# Designing a Minibinder for Toluene Monooxygenase, Trial by Trial

Our target was toluene monooxygenase, a bacterial protein, of which the chain shown may be only one part.

Target sequence: MMSEEVAGVYDRVGPVLQAGTVTNAIIAAIKDLNKDVMVVDRGAYVRVLVPQCCVVTRSAIEKHLGRPFRFPGELETVMSAFKGSLQLNQEDAAWRFAVRTRKSG

Starting minibinder: DEFKKFYKILKKLVKKYGKRVKVIRKKNHIEIFIYSDNEVIQFRLFNPKKGNYEYVIELVKEFLEEN

The two are predicted to dock like this:
């Protein structure tokens, strides 16, 4: 009854990450920093989705990984794709839902 | 040509679901926009190789089937 009214089906954003130890730390970091985190495990890769905005920081990843993390380089290495608009810098990443005026290309 | 094959498959797949696609090639990644009247879905594919293209097609299919 309410399945299509789950706000965030169309506005969920976040990375697609290759499975592995680094990805596990990134997922844990995302869960620390965001609400309503959905994880879809496809074996070889994992989709991580958050309504409206998904954020992650170098420090949160390092906390879970237990070693220094080269940000954003190591993130980019394991992230094969993402949903949303990505903002990256040396300390954090954010995937944001962007509602745009419709323009055909 | 790997990209041309990818693009043909991608366009056909996206059109099957009634959506439109735009692909922009950058120096170290590809941006893919899939959109309709009420939504815009963006992908950024780093380090595009043959295997990456195949994975993107599967991801896009999965995504389209979820919506």
């Amino acid at each position: 009854m309410m399945s299509e009214e789950v706000a965030g089906v169309y506005d969920r954003v976040g990375p697609v990450l290759q499975a592995g130890t680094v990805t596990n730390a990134i997922i844990a970091a995302i869960k620390d920093l965001n609400k309503d985190v959905m994880v879809v495990d496809r074996g070889a890769y994992v989709r991580v989705l958050v309504p409206q905005c998904c954020v992650v920081t170098r420090s949160a990843i390092e906390k879970h990984l237990g070693r220094p993390f080269r940000f954003p380089g190591e993130l980019e290495t394991v992230m094969s794709a993402f949903k949303g608009s990505l903002q990256l810098n040396q300390e954090d990443a954010a995937w944001r839902f962007a509602v745009r005026t419709r323009k055909s290309g | 040509d790997e990209f041309k094959k990818f693009y043909k498959i991608l366009k056909k797949l996206v059109k099957k679901y009634g959506k439109r696609v735009k692909v922009i090639r950058k120096k170290n990644h590809i941006e893919i926009f899939i959109y309709s009247d009420n939504e815009v879905i963006q992908f950024r594919l780093f380090n595009p190789k043959k295997g990456n293209y195949e994975y993107v097609i599967e991801l896009v299919k999965e995504f389209l089937e979820e919506n």

Nobody made these binders or tested them at the bench: the structures we'll look at, and every effect on binding, are computed predictions.

## Trial 1: Y35A/L59Q/F63W

We began with three mutations. Tyr35, on the binder's second strand, only grazed the target's Lys103. Leu59 and Phe63 sat on the second helix, Leu59 against the target's Val16 and Tyr45, Phe63 against its Arg47. Alanine, glutamine and tryptophan took their places.

Seemingly, the Y35A/L59Q/F63W variant's predicted affinity for the target, compared with that of the incumbent, was lower. The starting design stayed. The model found no placement it could trust, so the new contacts can't be read. One likely factor is that glutamine is polar where leucine had offered a greasy surface, but the three changes weren't separated.

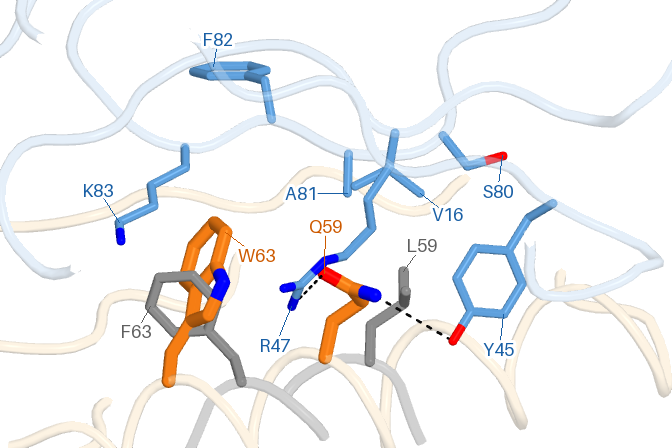
L59Q and F63W beside the target's Val16, Tyr45, Arg47 and Lys83, with old side chains in gray, new ones in orange and target residues in blue. Here and below, any dashes link polar atoms that lie close in one sampled model; the text follows the consensus of the predictions, so the two can differ.

## Trial 2: D37P/E39Q/L59R

Leu59 came up again, this time as arginine. With it went Asp37, a loop residue without a lasting contact, and Glu39, at the start of the third strand, which lightly met the target's Tyr10.

Under D37P/E39Q/L59R, predicted affinity for the target went down, and the incumbent was kept. Again the variant had no dependable pose. Perhaps the arginine was poorly placed, since it brought a positive charge to a helix face that already lay near the target's Arg47.

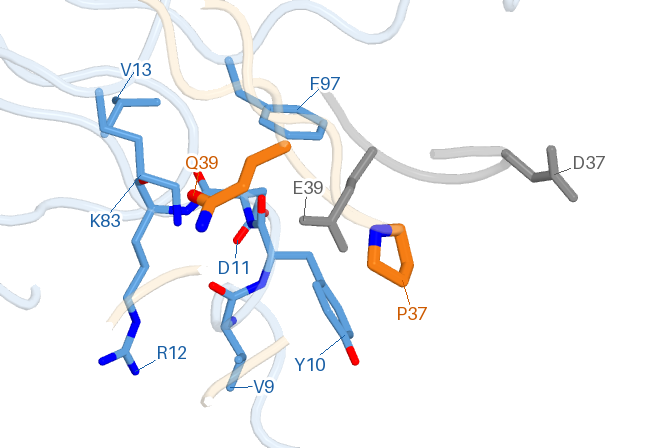
E39Q and D37P near the target's Tyr10, Lys83 and Phe97, with the variant laid onto the earlier design's pose.

## Trial 3: R20K/V40Y/L45F

These three were quieter positions. Arg20, in a loop, touched nothing on the target. Val40 and Leu45, both on the third strand, made only faint contact, with the target's Ala98 and Ser80 respectively.

For R20K/V40Y/L45F, the model expected binding to hold at about the same level, which wasn't enough to replace the incumbent. None of the new residues formed a lasting contact, even though tyrosine and phenylalanine are larger than what they replaced. On the helix, Leu59 picked up the target's Arg47 while Phe63 let go of it. With so little at stake at the mutated positions, a near-tie seems reasonable.

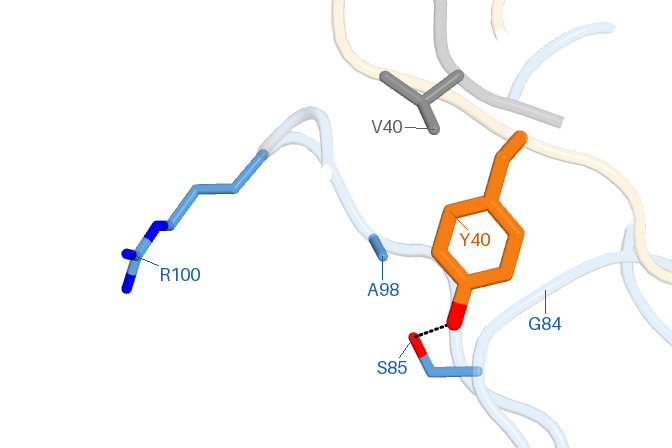
V40Y near the target's Gly84, Ser85, Ala98 and Arg100.

## Trial 4: Q42T/R44Q

Next came two neighbors on the third strand. Gln42 and Arg44 both rested against the target's Phe82. The mutations made them threonine and glutamine.

If the incumbent were edited by Q42T/R44Q, it would bind the target less strongly, according to the prediction. Neither mutation was carried forward. No reliable pose emerged, so we can't see what the new side chains did. Threonine is shorter than glutamine and may have covered less of Phe82, but the pair doesn't tell us which change mattered.

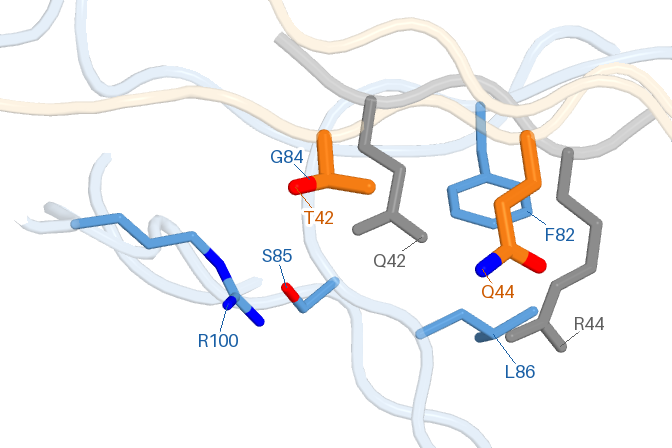
R44Q and Q42T near the target's Phe82, Gly84 and Ser85, with the variant laid onto the earlier design's pose.

## Trial 5: E39Y/R44Q/Y55Q

R44Q returned in different company. Glu39 still only skimmed the target's Tyr10, and Arg44 still lay on Phe82. Tyr55, on the second helix, had no lasting contact.

Note on E39Y/R44Q/Y55Q: predicted binding went up, and by a large margin. All three mutations were carried forward in a new incumbent.

The binder shifted on the target. Tyr39 now lay against the target's Phe97, Gln55 against its Tyr45, and Gln44 kept Phe82 while adding a backbone-to-backbone hydrogen bond with it. Val40 gained a similar bond with Ala98, and Phe43 reached Val16 and Phe82. There were losses too: Gln42 left Phe82, Phe46 left Glu76, and Glu62 gave up its hydrogen bond to Tyr45. A plausible contributor is the aromatic ring at 39, which suits Phe97 better than a charged glutamate would, though the trio shares the credit.

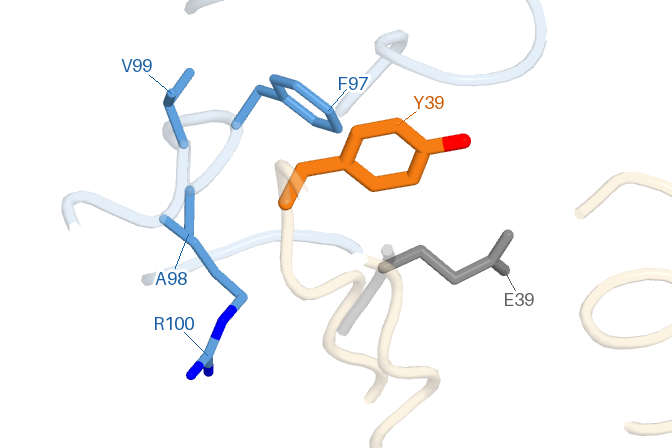
E39Y near the target's Phe97, Ala98, Val99 and Arg100, with the old binder laid onto the new pose.

## Trial 6: N38S/Q44W

In the new incumbent, the loop residue Asn38 shared a backbone-to-backbone hydrogen bond with the target's Arg100. Gln44 had the same kind of bond with Phe82 and lay against it as well. The mutations put serine at 38 and tryptophan at 44.

Seemingly, the N38S/Q44W variant's predicted affinity for the target, compared with that of the incumbent, was far lower. The incumbent stood. The pose moved, and both of those backbone bonds disappeared, along with the one between Phe46 and the target's Ser80. Ser38 merely brushed Val99, while Trp44 settled on Ala81. Tryptophan's bulk may have disturbed the strand's fit, but serine changed at the same time.

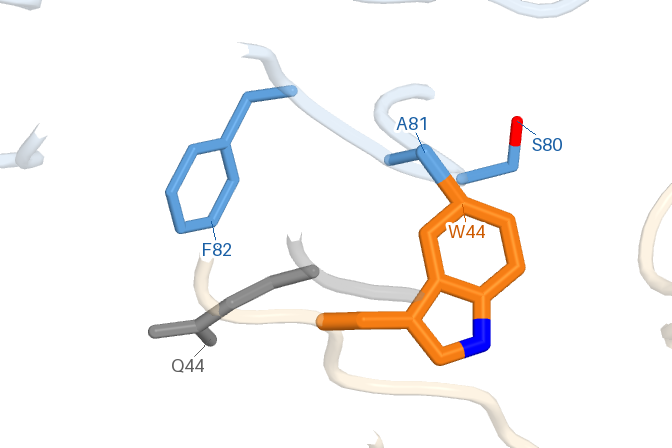
Q44W near the target's Ser80, Ala81 and Phe82.

## Trial 7: D37E/F43K

Phe43, midway along the third strand, was by now a busy residue, touching the target's Val16, Ala81, Phe82 and Lys83. It became lysine. Asp37, which lightly touched Arg100, became glutamate.

Under D37E/F43K, predicted affinity for the target went down sharply, so neither mutation was kept. Lys43 lost all four packing contacts and kept only a backbone-to-backbone hydrogen bond with Gly84, while Glu37 held nothing. The pose shifted, and Gln42 and Gln44 lost their own backbone bonds. New packing by Gln44, Leu45 and Phe46 didn't make up for it. A positive charge next to the target's Lys83 was probably unwelcome.

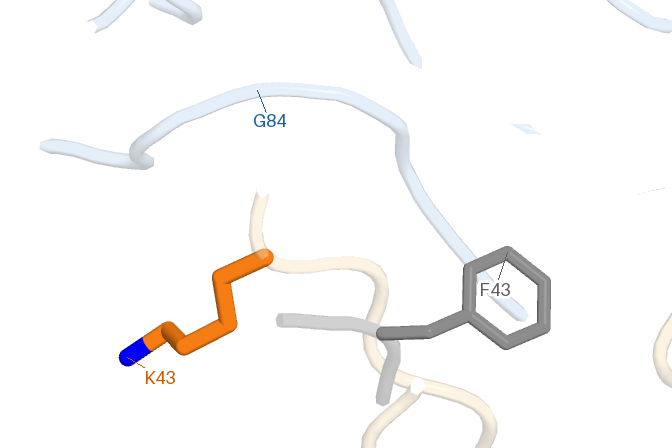
F43K near the target's Gly84, with the old binder laid onto the new pose.

## Trial 8: F43Y/L59A

Here Phe43 got a gentler substitute, tyrosine, which keeps the ring. Leu59, which now covered the target's Val16, Tyr45 and Arg47, was cut back to alanine.

For F43Y/L59A, the model expected binding to fall a long way, and the incumbent remained. Tyr43 held on to Lys83 alone, and Ala59 reached nothing. Phe63 moved from Lys83 to Arg47, Ile41 came to rest on Lys83, and Asn67 lost its hydrogen bond to Lys83. Alanine is probably too small to fill leucine's place, though the damage can't be divided between the two mutations.

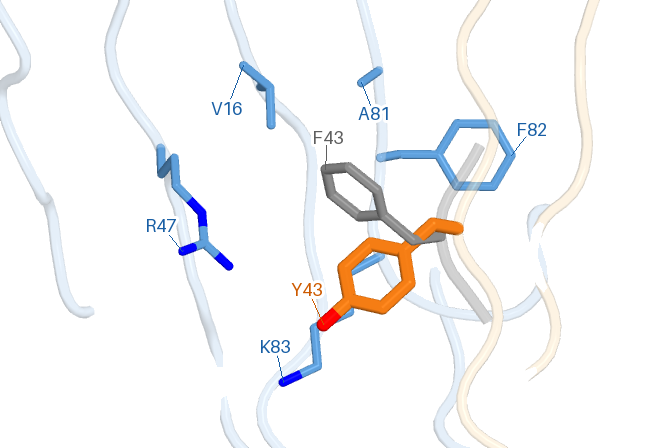
F43Y near the target's Val16, Ala81, Phe82 and Lys83.

## Trial 9: D37Y/Q44K/L59K

This trial brought in two lysines. One replaced Gln44, with its backbone bond and packing at Phe82, and the other replaced Leu59. Asp37, still only grazing Arg100, became tyrosine.

If the incumbent were edited by D37Y/Q44K/L59K, it would bind the target far less strongly, the model predicted. Nothing was carried forward. There was no trustworthy pose to inspect. Two more positive charges facing a surface that already displays Arg47 and Lys83 may well have been part of the trouble.

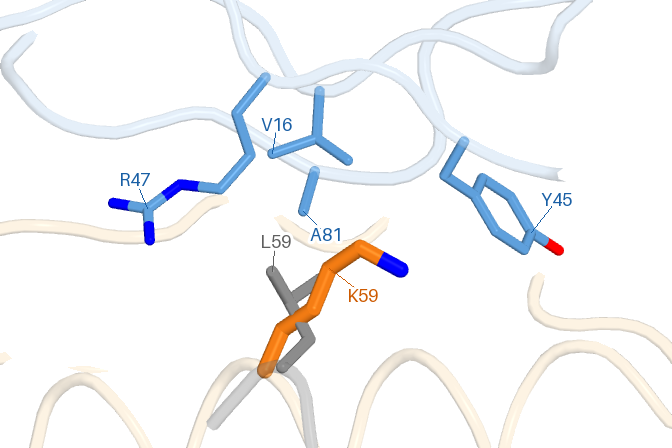
L59K near the target's Val16, Tyr45, Arg47 and Ala81.

## Trial 10: S36R/F46N

Ser36, at the end of the second strand, just met the target's Arg100. Phe46, on the third strand, packed against Met79, Ser80 and Phe82, and shared a backbone-to-backbone hydrogen bond with Ser80. Arginine and asparagine replaced them.

Note on S36R/F46N: predicted binding went up, clearly though not hugely. Both mutations joined the earlier three in a new incumbent. Arg36 hydrogen-bonded to Arg100 through its own backbone, so its long side chain can't claim that contact. Asn46 kept the backbone bond with Ser80 and stayed packed on it, and its side chain added a hydrogen bond to the backbone of Met79. Phenylalanine's side chain couldn't have made that bond, which may explain part of the gain.

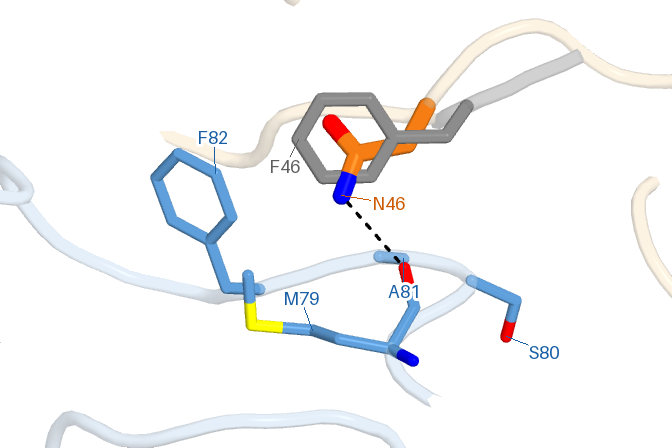
F46N near the target's Met79, Ser80, Ala81 and Phe82.

## Trial 11: Y39F/L59M/E66D

Three working residues changed here, each to a close relative. Tyr39 lay against the target's Tyr10 and Phe97. Leu59 covered Val16, Tyr45 and Arg47. Glu66, near the end of the second helix, formed salt bridges with Arg47 and Lys83.

Seemingly, the Y39F/L59M/E66D variant's predicted affinity for the target, compared with that of the incumbent, was far lower. The incumbent stayed. Phe39 kept both partners, and Met59 traded Arg47 for Ala81. Asp66, however, lost both salt bridges and only skimmed Val9 and Tyr10. Aspartate is shorter than glutamate, so reach is the likely problem there. Elsewhere, Phe43 left Val16 and Asn67 lost its bond to Lys83, while Arg36 gained Tyr10.

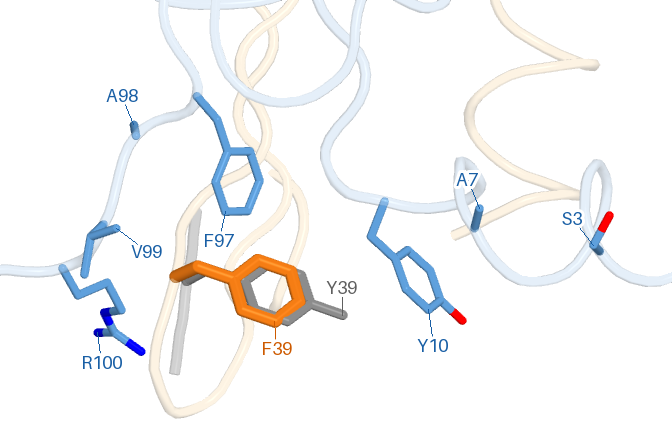
Y39F near the target's Tyr10, Phe97, Val99 and Arg100.

## Trial 12: Y39F/I41L/E62N

Y39F appeared again with new partners. Ile41, on the third strand, rested on the target's Tyr10. Glu62, on the second helix, had salt bridges with Arg42 and Arg47, and asparagine took its place.

Under Y39F/I41L/E62N, predicted affinity for the target went down, and the incumbent was retained. The strand did well on paper: Phe39 kept Tyr10 and Phe97, and Leu41 touched both. Asn62 was left with a faint contact to Arg42, and Gln42 lost its packing on Ser85. Asparagine has no charge to offer two arginines, which probably hurt.

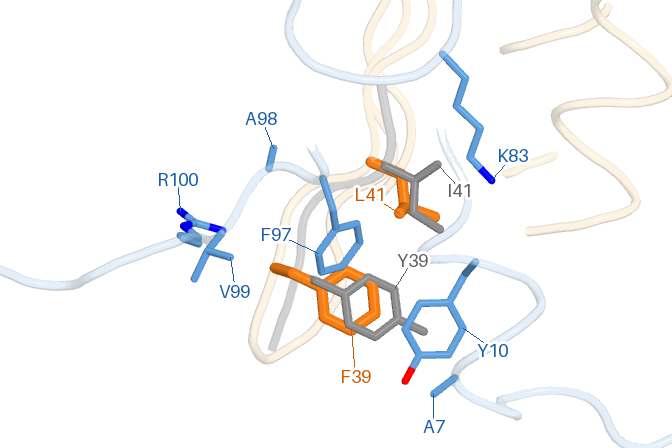
Y39F and I41L near the target's Tyr10, Phe97, Val99 and Arg100.

## Trial 13: F43M/L45I

Phe43 changed once more, now to methionine, a flexible, greasy side chain. Its contacts were still Val16, Ala81, Phe82 and Lys83. Leu45, which lightly met Ser80 and Ala81, became isoleucine.

For F43M/L45I, the model expected binding to hold roughly steady, so the incumbent kept its place. Ile45 behaved like the leucine before it. Met43 was left with only light contacts, to Arg47, Phe82 and Lys83. The contacts don't explain why that thinning cost so little.

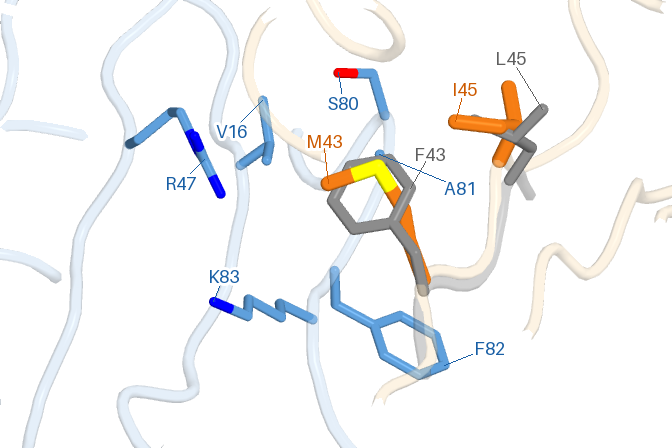
F43M and L45I near the target's Val16, Ser80, Ala81, Phe82 and Lys83.

## Trial 14: R36Y/L45H

Arg36, with its backbone hydrogen bond to the target's Arg100, became tyrosine. Leu45, still a light neighbor of Ser80 and Ala81, became histidine.

If the incumbent were edited by R36Y/L45H, it would bind the target far less strongly, by the model's prediction. Both mutations were dropped. Tyr36 lost the backbone bond and just grazed Arg100, while His45 touched the same residues as leucine had. Phe43 lost Val16 and Lys83, Gln42 lost Ser85, and Ile41 picked up Lys83. Histidine is more polar than leucine and may have suited its spot less well, but the two changes can't be told apart.

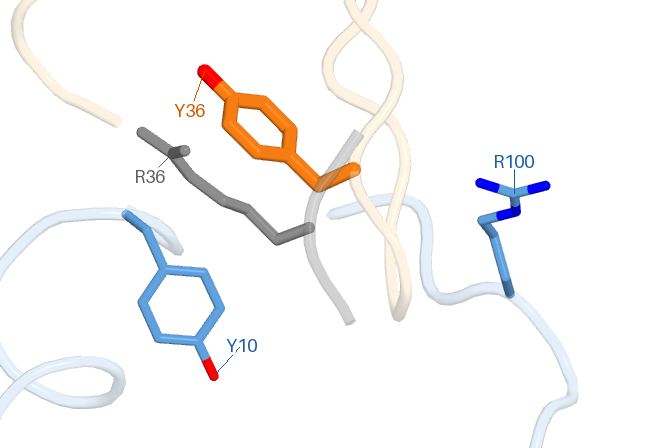
R36Y near the target's Tyr10 and Arg100.

## Trial 15: N47R/Y53F

Both positions lay away from the target. Asn47, in the loop after the third strand, and Tyr53, on the second helix, had no lasting contact with it. They became arginine and phenylalanine.

Note on N47R/Y53F: predicted binding went down, and the incumbent was unchanged. The new residues didn't make lasting contacts either, so the interface offers no explanation for the drop.

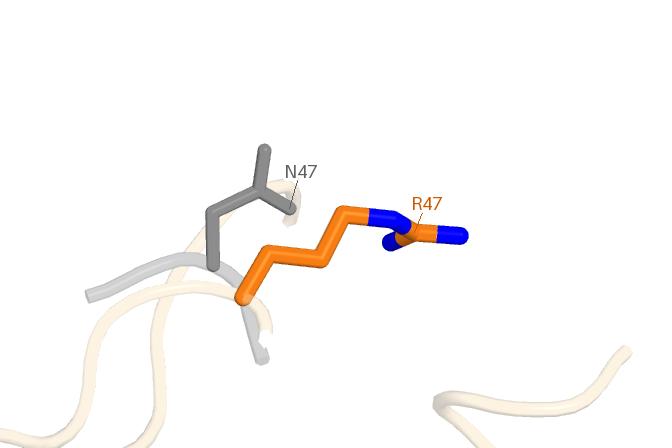
N47R, with no target residue close enough to be drawn.

## Trial 16: I41V/Q44K/N46L

All three mutations fell on the third strand. Ile41 rested on the target's Tyr10. Gln44 had its backbone bond and packing at Phe82. Asn46 held Ser80, and its side chain was hydrogen-bonded to the backbone of Met79.

Seemingly, the I41V/Q44K/N46L variant's predicted affinity for the target, compared with that of the incumbent, was lower. The incumbent held its place. Val41 swapped Tyr10 for Lys83, and Lys44 kept everything glutamine had. Leu46 packed on Met79, Ser80 and Phe82 and kept the backbone bond with Ser80, but lost the side-chain bond. Leucine's side chain can't hydrogen-bond, which is a likely part of the cost.

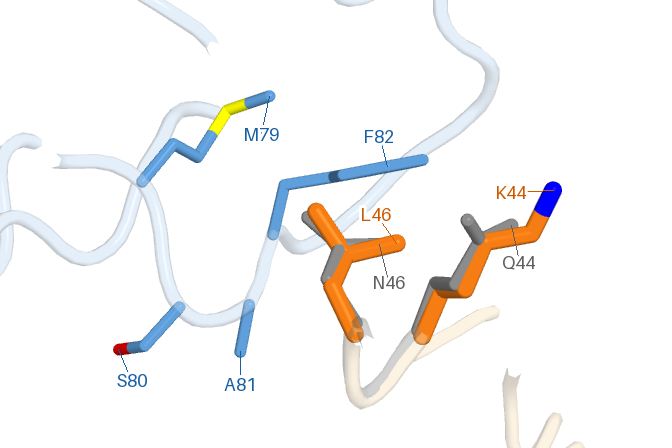
N46L and Q44K near the target's Met79, Ser80, Ala81 and Phe82.

## Trial 17: N38E/N52D

Asn38, in its loop, still shared a backbone-to-backbone hydrogen bond with the target's Arg100. It became glutamate, an acid facing an arginine. Asn52, in another loop and free of the target, became aspartate.

Under N38E/N52D, predicted affinity for the target went down by a wide margin, and neither mutation was kept. Glu38 lost the backbone bond and only brushed Arg100 and Thr101, while Asp52 grazed Ser80. Tyr39 gained Val99 and Ile41 gained Phe97, but Phe43 left Val16 and Ala81, and Gln42 left Ser85. Opposite charges alone evidently didn't secure a salt bridge, and the lost contacts may account for the fall.

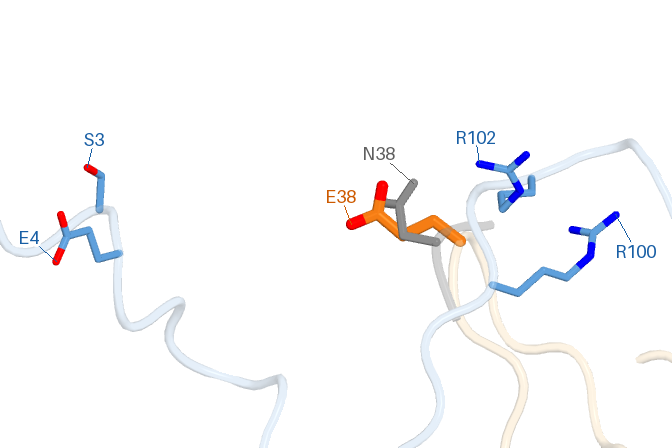
N38E near the target's Glu4, Arg100 and Arg102.

## Trial 18: F63Y/N67Y

Phe63, on the second helix, lay against the target's Lys83. Asn67, the binder's last residue, packed on Tyr10 and hydrogen-bonded to Lys83. Both became tyrosine.

For F63Y/N67Y, the model expected binding to fall steeply, and the incumbent stayed. Tyr63 touched both Arg47 and Lys83, but Tyr67 lost the hydrogen bond and only skimmed Tyr10. Phe43 also let go of Val16, Ala81 and Phe82. The larger side chain at 67 may have fitted poorly, though the pair leaves that open.

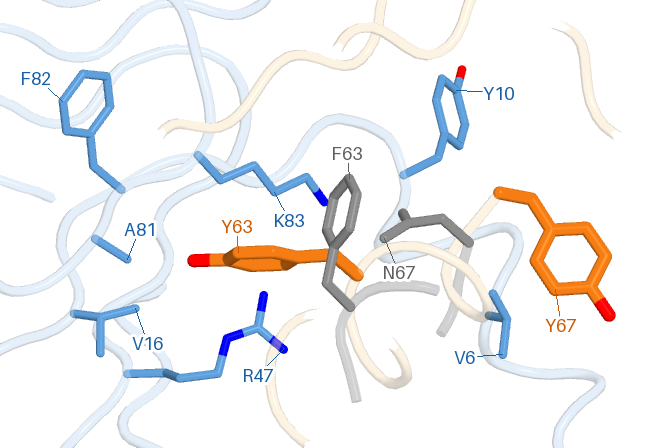
N67Y and F63Y near the target's Tyr10, Arg47, Phe82 and Lys83.

## The final design

The overall best was therefore the incumbent from trial 10. It carried S36R, E39Y, R44Q, F46N and Y55Q, and its predicted affinity was far higher than the starting design's.

Final sequence: DEFKKFYKILKKLVKKYGKRVKVIRKKNHIEIFIYRDNYVIQFQLNNPKKGNYEQVIELVKEFLEEN

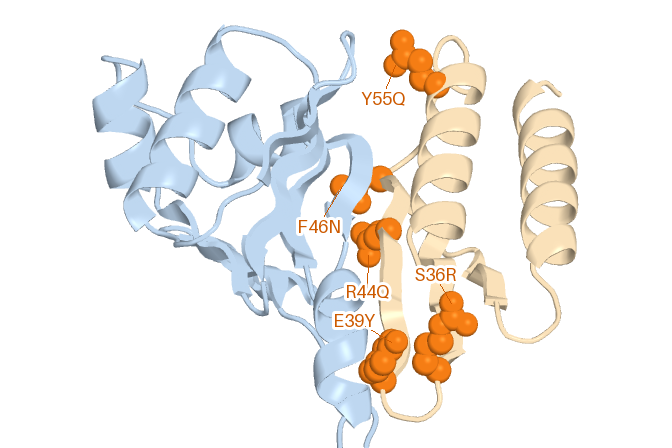
The whole final complex, with the target in pale blue, the binder in pale orange and the side chains that differ from the start as orange spheres.

## What this target wants from a binder

The predictions favor a binder that brings two surfaces together: its third strand and the loop before it, lying along the target's residues 79 to 85 and 97 to 100, and its second helix, facing Val16, Arg42, Tyr45, Arg47 and Lys83.

On the strand, they favor an aromatic residue at 39, against the target's Tyr10 and Phe97. Tyrosine arrived with the largest gain, and phenylalanine kept the contacts but appeared only in losing combinations. Position 43 favors an uncharged, greasy side chain: phenylalanine, or perhaps methionine, which held level beside L45I. Glutamine looks best at 44, where tryptophan and lysine lost in company, and asparagine at 46, where it can bond to the backbone of Met79. At 36 and 38, what shows is backbone bonding to Arg100, so arginine and asparagine are best left alone, even though their side chains aren't the evident reason.

On the helix, the predictions favor leucine at 59: glutamine, arginine, alanine, lysine and methionine all lost there, though never on their own. They favor glutamate at 62 and 66, where a long acid can meet the target's arginines and Lys83, phenylalanine at 63, and asparagine at 67.

What to avoid, on this evidence, is added positive charge at 43 or 59, shortened or neutralized acids on the helix, and swaps that break the strand's backbone bonds. Nearly every lesson comes from mutations made together, so each is a good first guess to test singly. And as N47R/Y53F showed, a residue that never touches the target can still coincide with a predicted loss.